Target, a YHS domain-containing protein from Hyphomonas sp.: MNLRPLSLAVIAAMLASGTAAAGEQFTDKNGIANFGYDVVAYHTTFQPTEGTSQFSASFNEATFWFASAENRDLFLSDPVAFAPAYDGHCAFALTSHKKLLVDPEAFSIVSPETGHQVDPSTYVPGEGVLYLNYDPGVNQKFNKDLKANIAKADFAWIDCLETRPAAVPKKRFNDLFSGGRPKSCPAG

Starting design, a 67-residue minibinder: MKEYKKKVIKLMRKFSEKHLKKYYPDLYEILEKIIDKLESDPNDEDFDKFDDENPDFVENLIWVDEQ

Modelled complex:
Amino acid sequence: MNLRPLSLAVIAAMLASGTAAAGEQFTDKNGIANFGYDVVAYHTTFQPTEGTSQFSASFNEATFWFASAENRDLFLSDPVAFAPAYDGHCAFALTSHKKLLVDPEAFSIVSPETGHQVDPSTYVPGEGVLYLNYDPGVNQKFNKDLKANIAKADFAWIDCLETRPAAVPKKRFNDLFSGGRPKSCPAG
Amino acid sequence: MKEYKKKVIKLMRKFSEKHLKKYYPDLYEILEKIIDKLESDPNDEDFDKFDDENPDFVENLIWVDEQ
């Protein structure tokens, strides 16, 4: 939905509030998060897995698809634990203040306690943070210094949410990087 | 053909193939036709206009490639 051009001061005040951060979740034009990939499956099998519309849930103003009712129900028990960091945007790109789409197969799950990738053999689903990246090469770069990259991305994400401008009209080709929705985070 | 134009065209096709083809096939088809038109322009006039009008898109193409 595009806002009509009205008083810039009123629109800016409404959108400058940190309480309006909801709805930043990366989705397609139909509101489906993460290209329809099951966000729980990363945690349980470490295999990127396509979901189906038969098993779905609403969260963060988006629709999430799951590969099974079991995965959907697990997600619903604690959606924040299973949803990807940064509302499903590229983690490494945030270190340069860029809000870019991802390859749903380029992922890492990192322990917030150790700052390292989790060990699949001992991992408890939902205890690590799911990070997504633009492609496998960018994911490798992200993994080279996880603590520093996460700290930079976390800061950039908070900075983006707190300082984002009023809603910006859809930009033609650049919107391809952001899933076709206007983005508030400035390019780096 | 300019070396810069060749680079940007290559990056656009890489982006289209990697991120649009599987998940957004209709958009992939449209973008590929646009790329073909930009690439085939003998005077580079359409490409120069595209480059001038879409600096953020081109910047992001280059950024992701440099990683």

The site combines a largely hydrophobic surface, including target F92, L100, Y134, F173, L176 and F177, with charged residues such as K98, E105 and D135. The binder initially meets it mainly through helices 1 and 4, while helices 2 and 3 reach target F173. Every structure and binding effect described here is computed rather than measured.

## Variant 1: F15L, E53K

Binder F15, in helix 1, rests against target Y134, L176 and F177, whereas E53, in helix 3, has no steady contact. Following these edits, the complex shows severely impaired binding in the prediction. No reliable pose emerges. Leucine may fill the space less well than a phenyl ring, but the charge reversal at position 53 could also contribute.

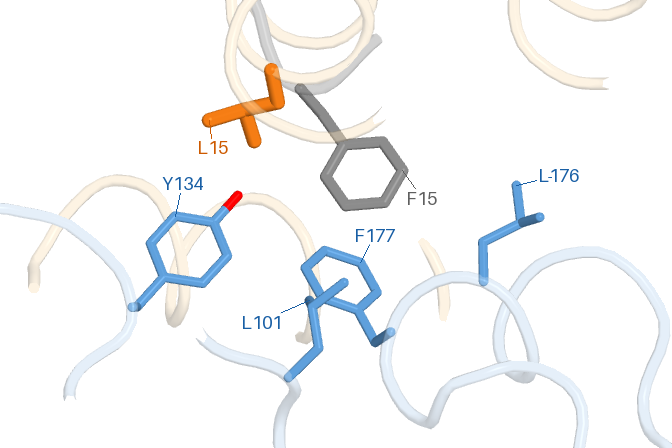
F15L overlaid on the earlier pose near target L101, Y134, L176 and F177, with the old side chain gray, the new one orange and target residues blue. These views use one predicted model apiece and draw its polar contacts as dashes; some don't hold up in repeat predictions, and the text doesn't count them.

## Variant 2: Y24F, N60L

Binder Y24, in the loop after helix 1, lies against target D28 and F35. N60, in helix 4, hydrogen-bonds to target K98 and N174 and touches L100 and F177. The variant is predicted to associate less readily than the starting design, and its placement is uncertain. Both edits remove polar groups, and leucine cannot reproduce the side-chain hydrogen bonds of N60, which is one plausible cost.

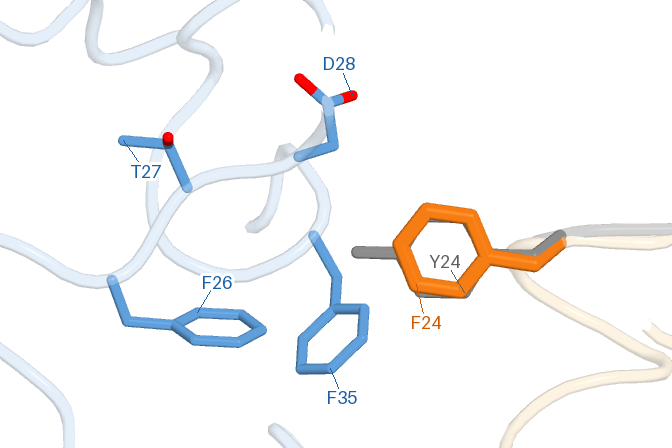
Y24F overlaid on the earlier pose beside target F26, T27, D28 and F35.

## Variant 3: K22G, F50D

Binder K22, in helix 1, forms a hydrogen bond with target Y37 and a salt bridge with E105. F50, in helix 3, leans on target F173. The predicted outcome is a large loss of affinity, with no dependable pose. Glycine removes the charged side chain and tends to destabilize helices, while aspartate puts a charge into a hydrophobic contact. Either could be responsible.

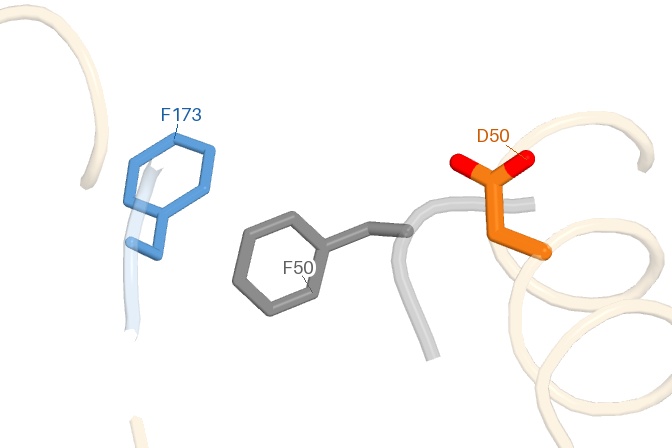
F50D overlaid on the earlier pose next to target F173.

## Variant 4: F15V

This edit alone replaces the binder ring that meets target Y134, L176 and F177. With valine here, modelled binding gets much worse, and the binder cannot be placed with confidence. The loss belongs to position 15. Valine is probably too short to span the hydrophobic surface, and its branching suits a helix poorly.

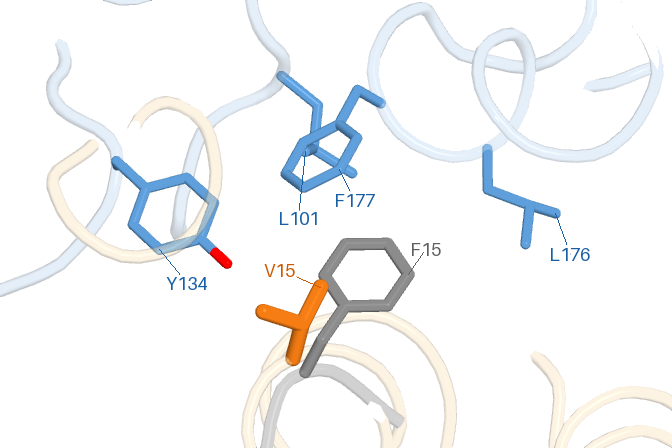
F15V overlaid on the earlier pose among target L101, Y134, L176 and F177.

## Variant 5: F15Q, K22N

The edits replace binder F15, which contacts target Y134, L176 and F177, and K22, which bonds to target Y37 and E105. In silico, the pair looks like a downgrade. The pose shifts: Q15 touches and hydrogen-bonds to target Y134, and N22 has no steady partner. Binder H19 gains target L101, but binder L31, F57 and N60 lose target F173, L176 and F177, respectively. The new hydrogen bond apparently cannot repay the lost packing and salt bridge.

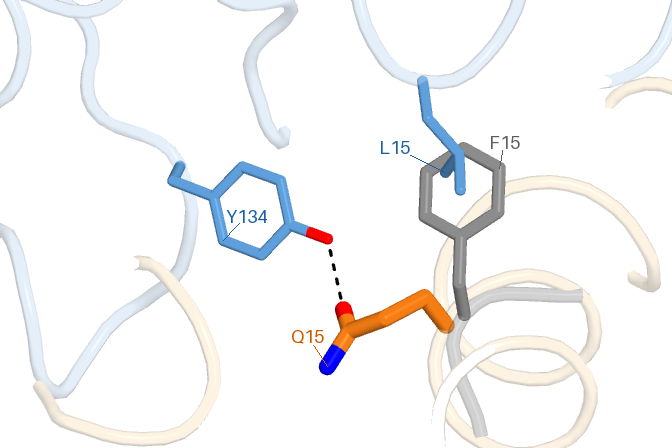
F15Q near target L15 and Y134, with the old binder overlaid on the new pose.

## Variant 6: K18N, F50I, N60V

Binder K18, in helix 1, forms a salt bridge with target D135. F50 touches target F173, and N60 bonds to target K98 and N174. These edits are expected to weaken binding greatly, and no trustworthy pose results. A charge, an aromatic ring and a hydrogen-bonding amide change at once, so their effects cannot be separated. The starting design remains the best design so far.

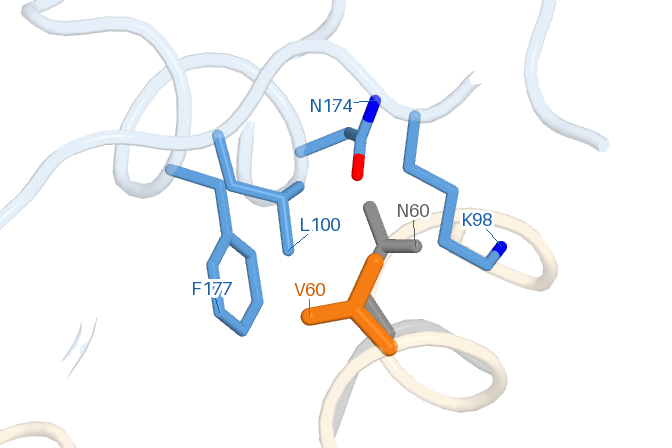
N60V overlaid on the earlier pose near target K98, L100, N174 and F177.

## Variant 7: L27E, I34T, N54Y

In binder helix 2, L27 only grazes target L176 and I34 contacts target F173. Binder N54, in the loop before helix 4, also meets F173. Following these edits, the complex shows improved predicted binding. E27 now sits against L176, while T34 and Y54 both retain F173. Binder L20 also gains target L176, and binder D56 reaches target K183. Tyrosine may offer F173 a broader surface than asparagine does, although no edit is isolated. All three are carried forward.

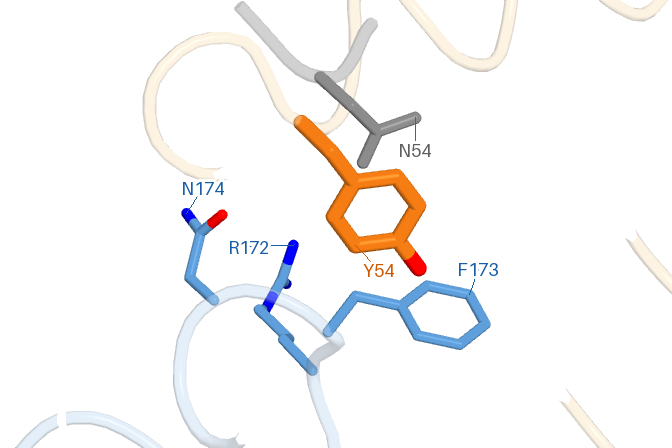
N54Y beside target R172, F173 and N174.

## Variant 8: K18Q

Binder K18 lies along target D135 and pairs with its charge. The variant is predicted to associate about as readily as the best design so far. Q18 hydrogen-bonds to D135, which suggests that a neutral polar partner can stand in for the salt bridge. The edit is not kept.

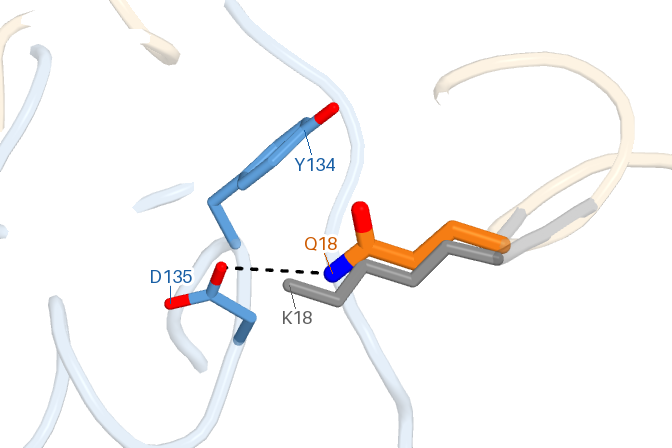
K18Q beside target Y134 and D135.

## Variant 9: K18R, I30V, Q67Y

Binder K18 pairs with target D135, and I30, in helix 2, touches target F173. The binder's terminal Q67 contacts target V138 and bonds to K141 through its backbone. The predicted outcome is a loss of affinity. R18 touches D135 without a salt bridge, V30 loses F173, and Y67 keeps only the backbone bond. Binder F15 and D56 also lose target L101 and K183, respectively. Several small losses probably add up, and the edits are dropped.

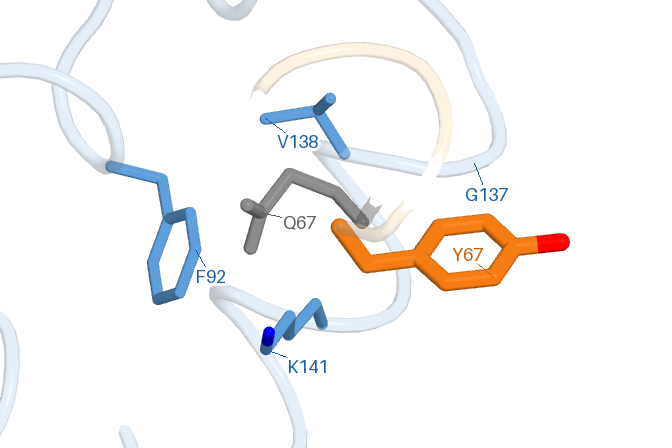
Q67Y near target F92, G137, V138 and K141.

## Variant 10: Y24A, E53H

Binder Y24 rests on target F26, D28 and F35, while E53 still has no steady contact. With these edits, modelled binding gets better. A24 has no steady partner, and H53 makes a backbone hydrogen bond to target K171. Binder K22 regains its salt bridge with target E105, binder Y23 switches its hydrogen bond from target Y37 to D103, and binder D56 loses target K183. Removing the bulky ring may let the end of helix 1 settle differently, but E53H could equally matter. Both edits are carried forward.

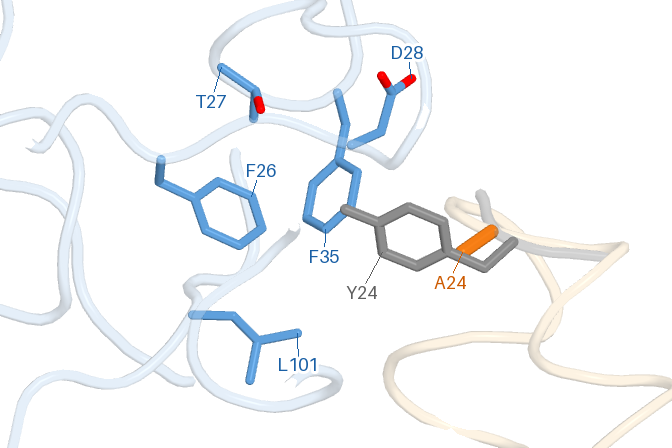
Y24A near target F26, T27, D28, F35 and L101.

## Variant 11: E27Y, F50E

Binder E27 contacts target L176, and F50 contacts target F173. In silico, these edits look like a step down. The pose shifts, with Y27 against target M14, L15 and K29 and E50 without a steady partner. Binder H19 and Y23 gain packing on target L101 and D103, respectively. The new contacts may not offset those lost, or a glutamate at position 50 may unsettle the binder itself. Neither edit is retained.

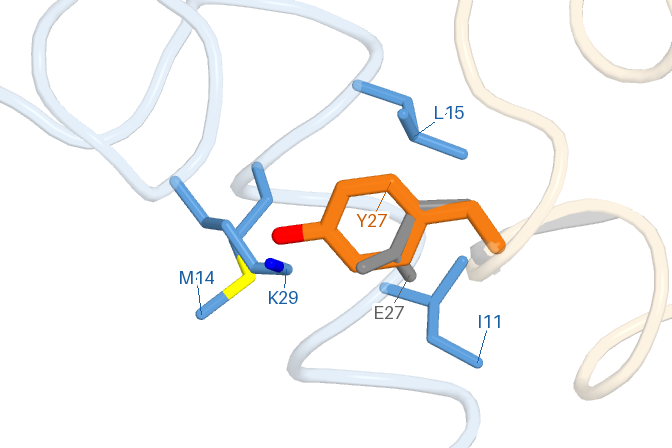
E27Y near target I11, M14, L15 and K29, with the old binder overlaid on the new pose.

## Variant 12: L61V

Binder L61, in helix 4, sits against target F177. Shortening it to valine is expected to strengthen binding. V61 has no steady target contact, and the pose shifts. In helix 1, binder F15 gains target L100, K18 gains Y134 and H19 gains L101, while binder N60 loses its hydrogen bond to target K98. The smaller side chain probably allows helix 1 to seat more closely. The edit is carried forward.

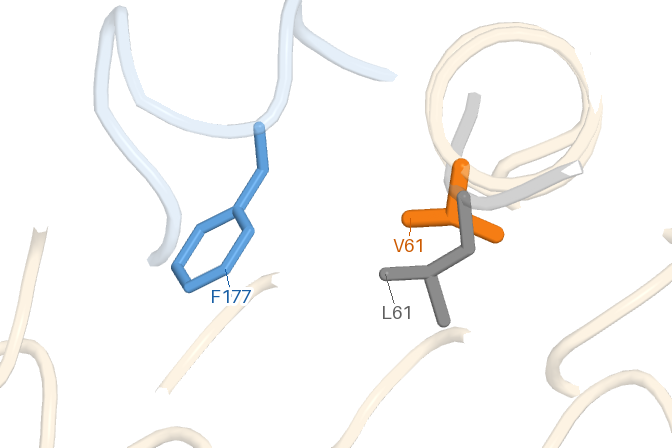
L61V beside target F177.

## Variant 13: D26E, T34M, D52Y

In binder helix 2, D26 touches target K29 and T34 just brushes target F173. Binder D52, in helix 3, holds target R181 through a salt bridge and a backbone hydrogen bond. Following these edits, the complex shows greatly impaired predicted binding. E26 forms a salt bridge with K29, but M34 has no steady contact and Y52 merely skims target R172. In the shifted pose, binder F15 trades target L100 for F177 and N60 recovers target K98, while binder K18 and A24 lose target Y134 and F35. Losing R181 and the seating of helix 1 may outweigh the new bonds. The edits are discarded.

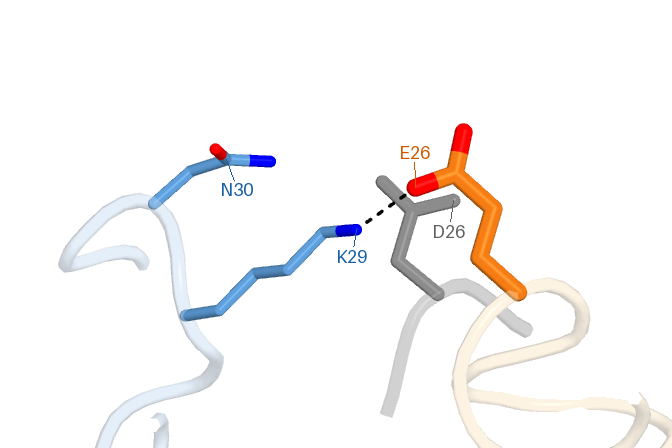
D26E beside target K29 and N30.

## Variant 14: F15M, K18M

Binder F15 now contacts target L100, L101 and Y134, and K18 touches target Y134 and pairs with D135. The variant is predicted to associate less readily than the best design so far. The pose moves, with binder M15 losing L100 and M18 keeping only a packing contact with D135. Flexible methionine may fit less snugly than phenylalanine, and it offers D135 no polar partner like lysine or glutamine. Neither edit is kept.

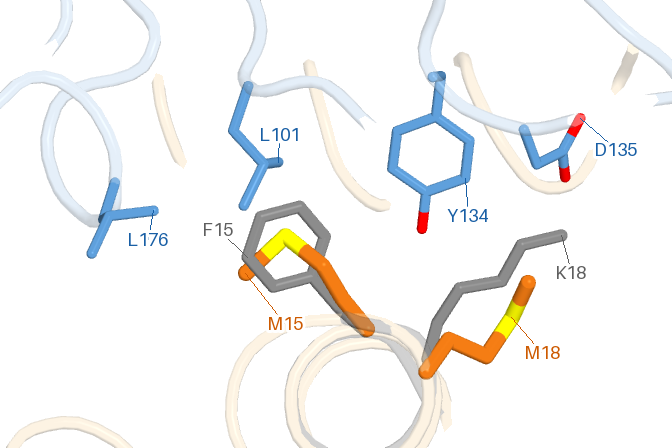
F15M and K18M near target L101, Y134, D135 and L176, with the old binder overlaid on the new pose.

## Variant 15: F15W, F50A, E59D

Binder F15 meets target L100, L101 and Y134, and F50 by now has no steady target contact. Binder E59, in helix 4, forms a salt bridge with target K98. The predicted outcome is a large loss of affinity. W15 loses L100, A50 remains out of contact, and the shorter D59 scarcely reaches K98. Binder N60 also loses a hydrogen bond to the backbone of target K99. A poorly fitting indole, the broken salt bridge or weaker packing within the binder could each contribute. The edits are not adopted.

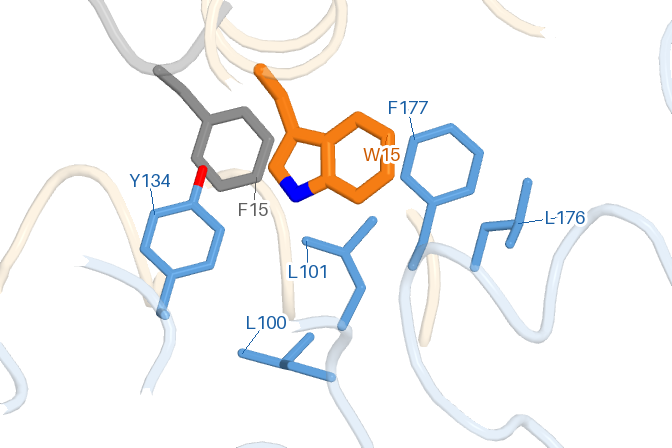
F15W among target L100, L101, Y134, L176 and F177.

## Final design

The best design overall is variant 12: MKEYKKKVIKLMRKFSEKHLKKYAPDEYEILEKTIDKLESDPNDEDFDKFDDHYPDFVENVIWVDEQ

It carries Y24A, L27E, I34T, E53H, N54Y and L61V. Its predicted binding is far better than that of the starting design, and its interface is modelled with confidence.

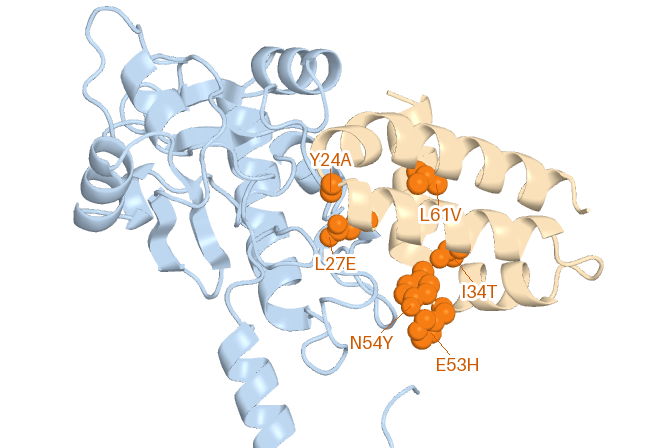
The whole final complex, with the target pale blue, the binder pale orange and side chains that differ from the start as orange spheres.

The predictions favor phenylalanine at binder position 15, against target L100, L101 and Y134. Every variant replacing it fares worse, although only valine is tested alone. Along helix 1, they favor lysine or glutamine at 18 for target D135, with H19 against target L101 and Y134, K22 paired with target E105 and Y23 bonded to target D103.

In helix 4, the favored design has a long acidic side chain at 59 for target K98 and asparagine at 60 for the backbone of target K99. Binder W63 covers target F92, A93, S96, K98 and L100, V64 meets target L100 and Y134, and F57 joins L31 on target F177. These hydrophobic positions, like H19 and Y23, are never edited, so their roles rest on modelled contacts alone. The same holds for binder D56, which bonds to target S184, while its neighbor D52 supplies an acidic partner for target R181.

More bulk is not always favored: valine is preferred to leucine at binder position 61, and alanine at 24 belongs to an improving pair. The predictions argue against replacing F15 and, less firmly because the edits come in groups, against replacing F50, making position 60 hydrophobic, or removing the charged partners of target K98, E105 and R181.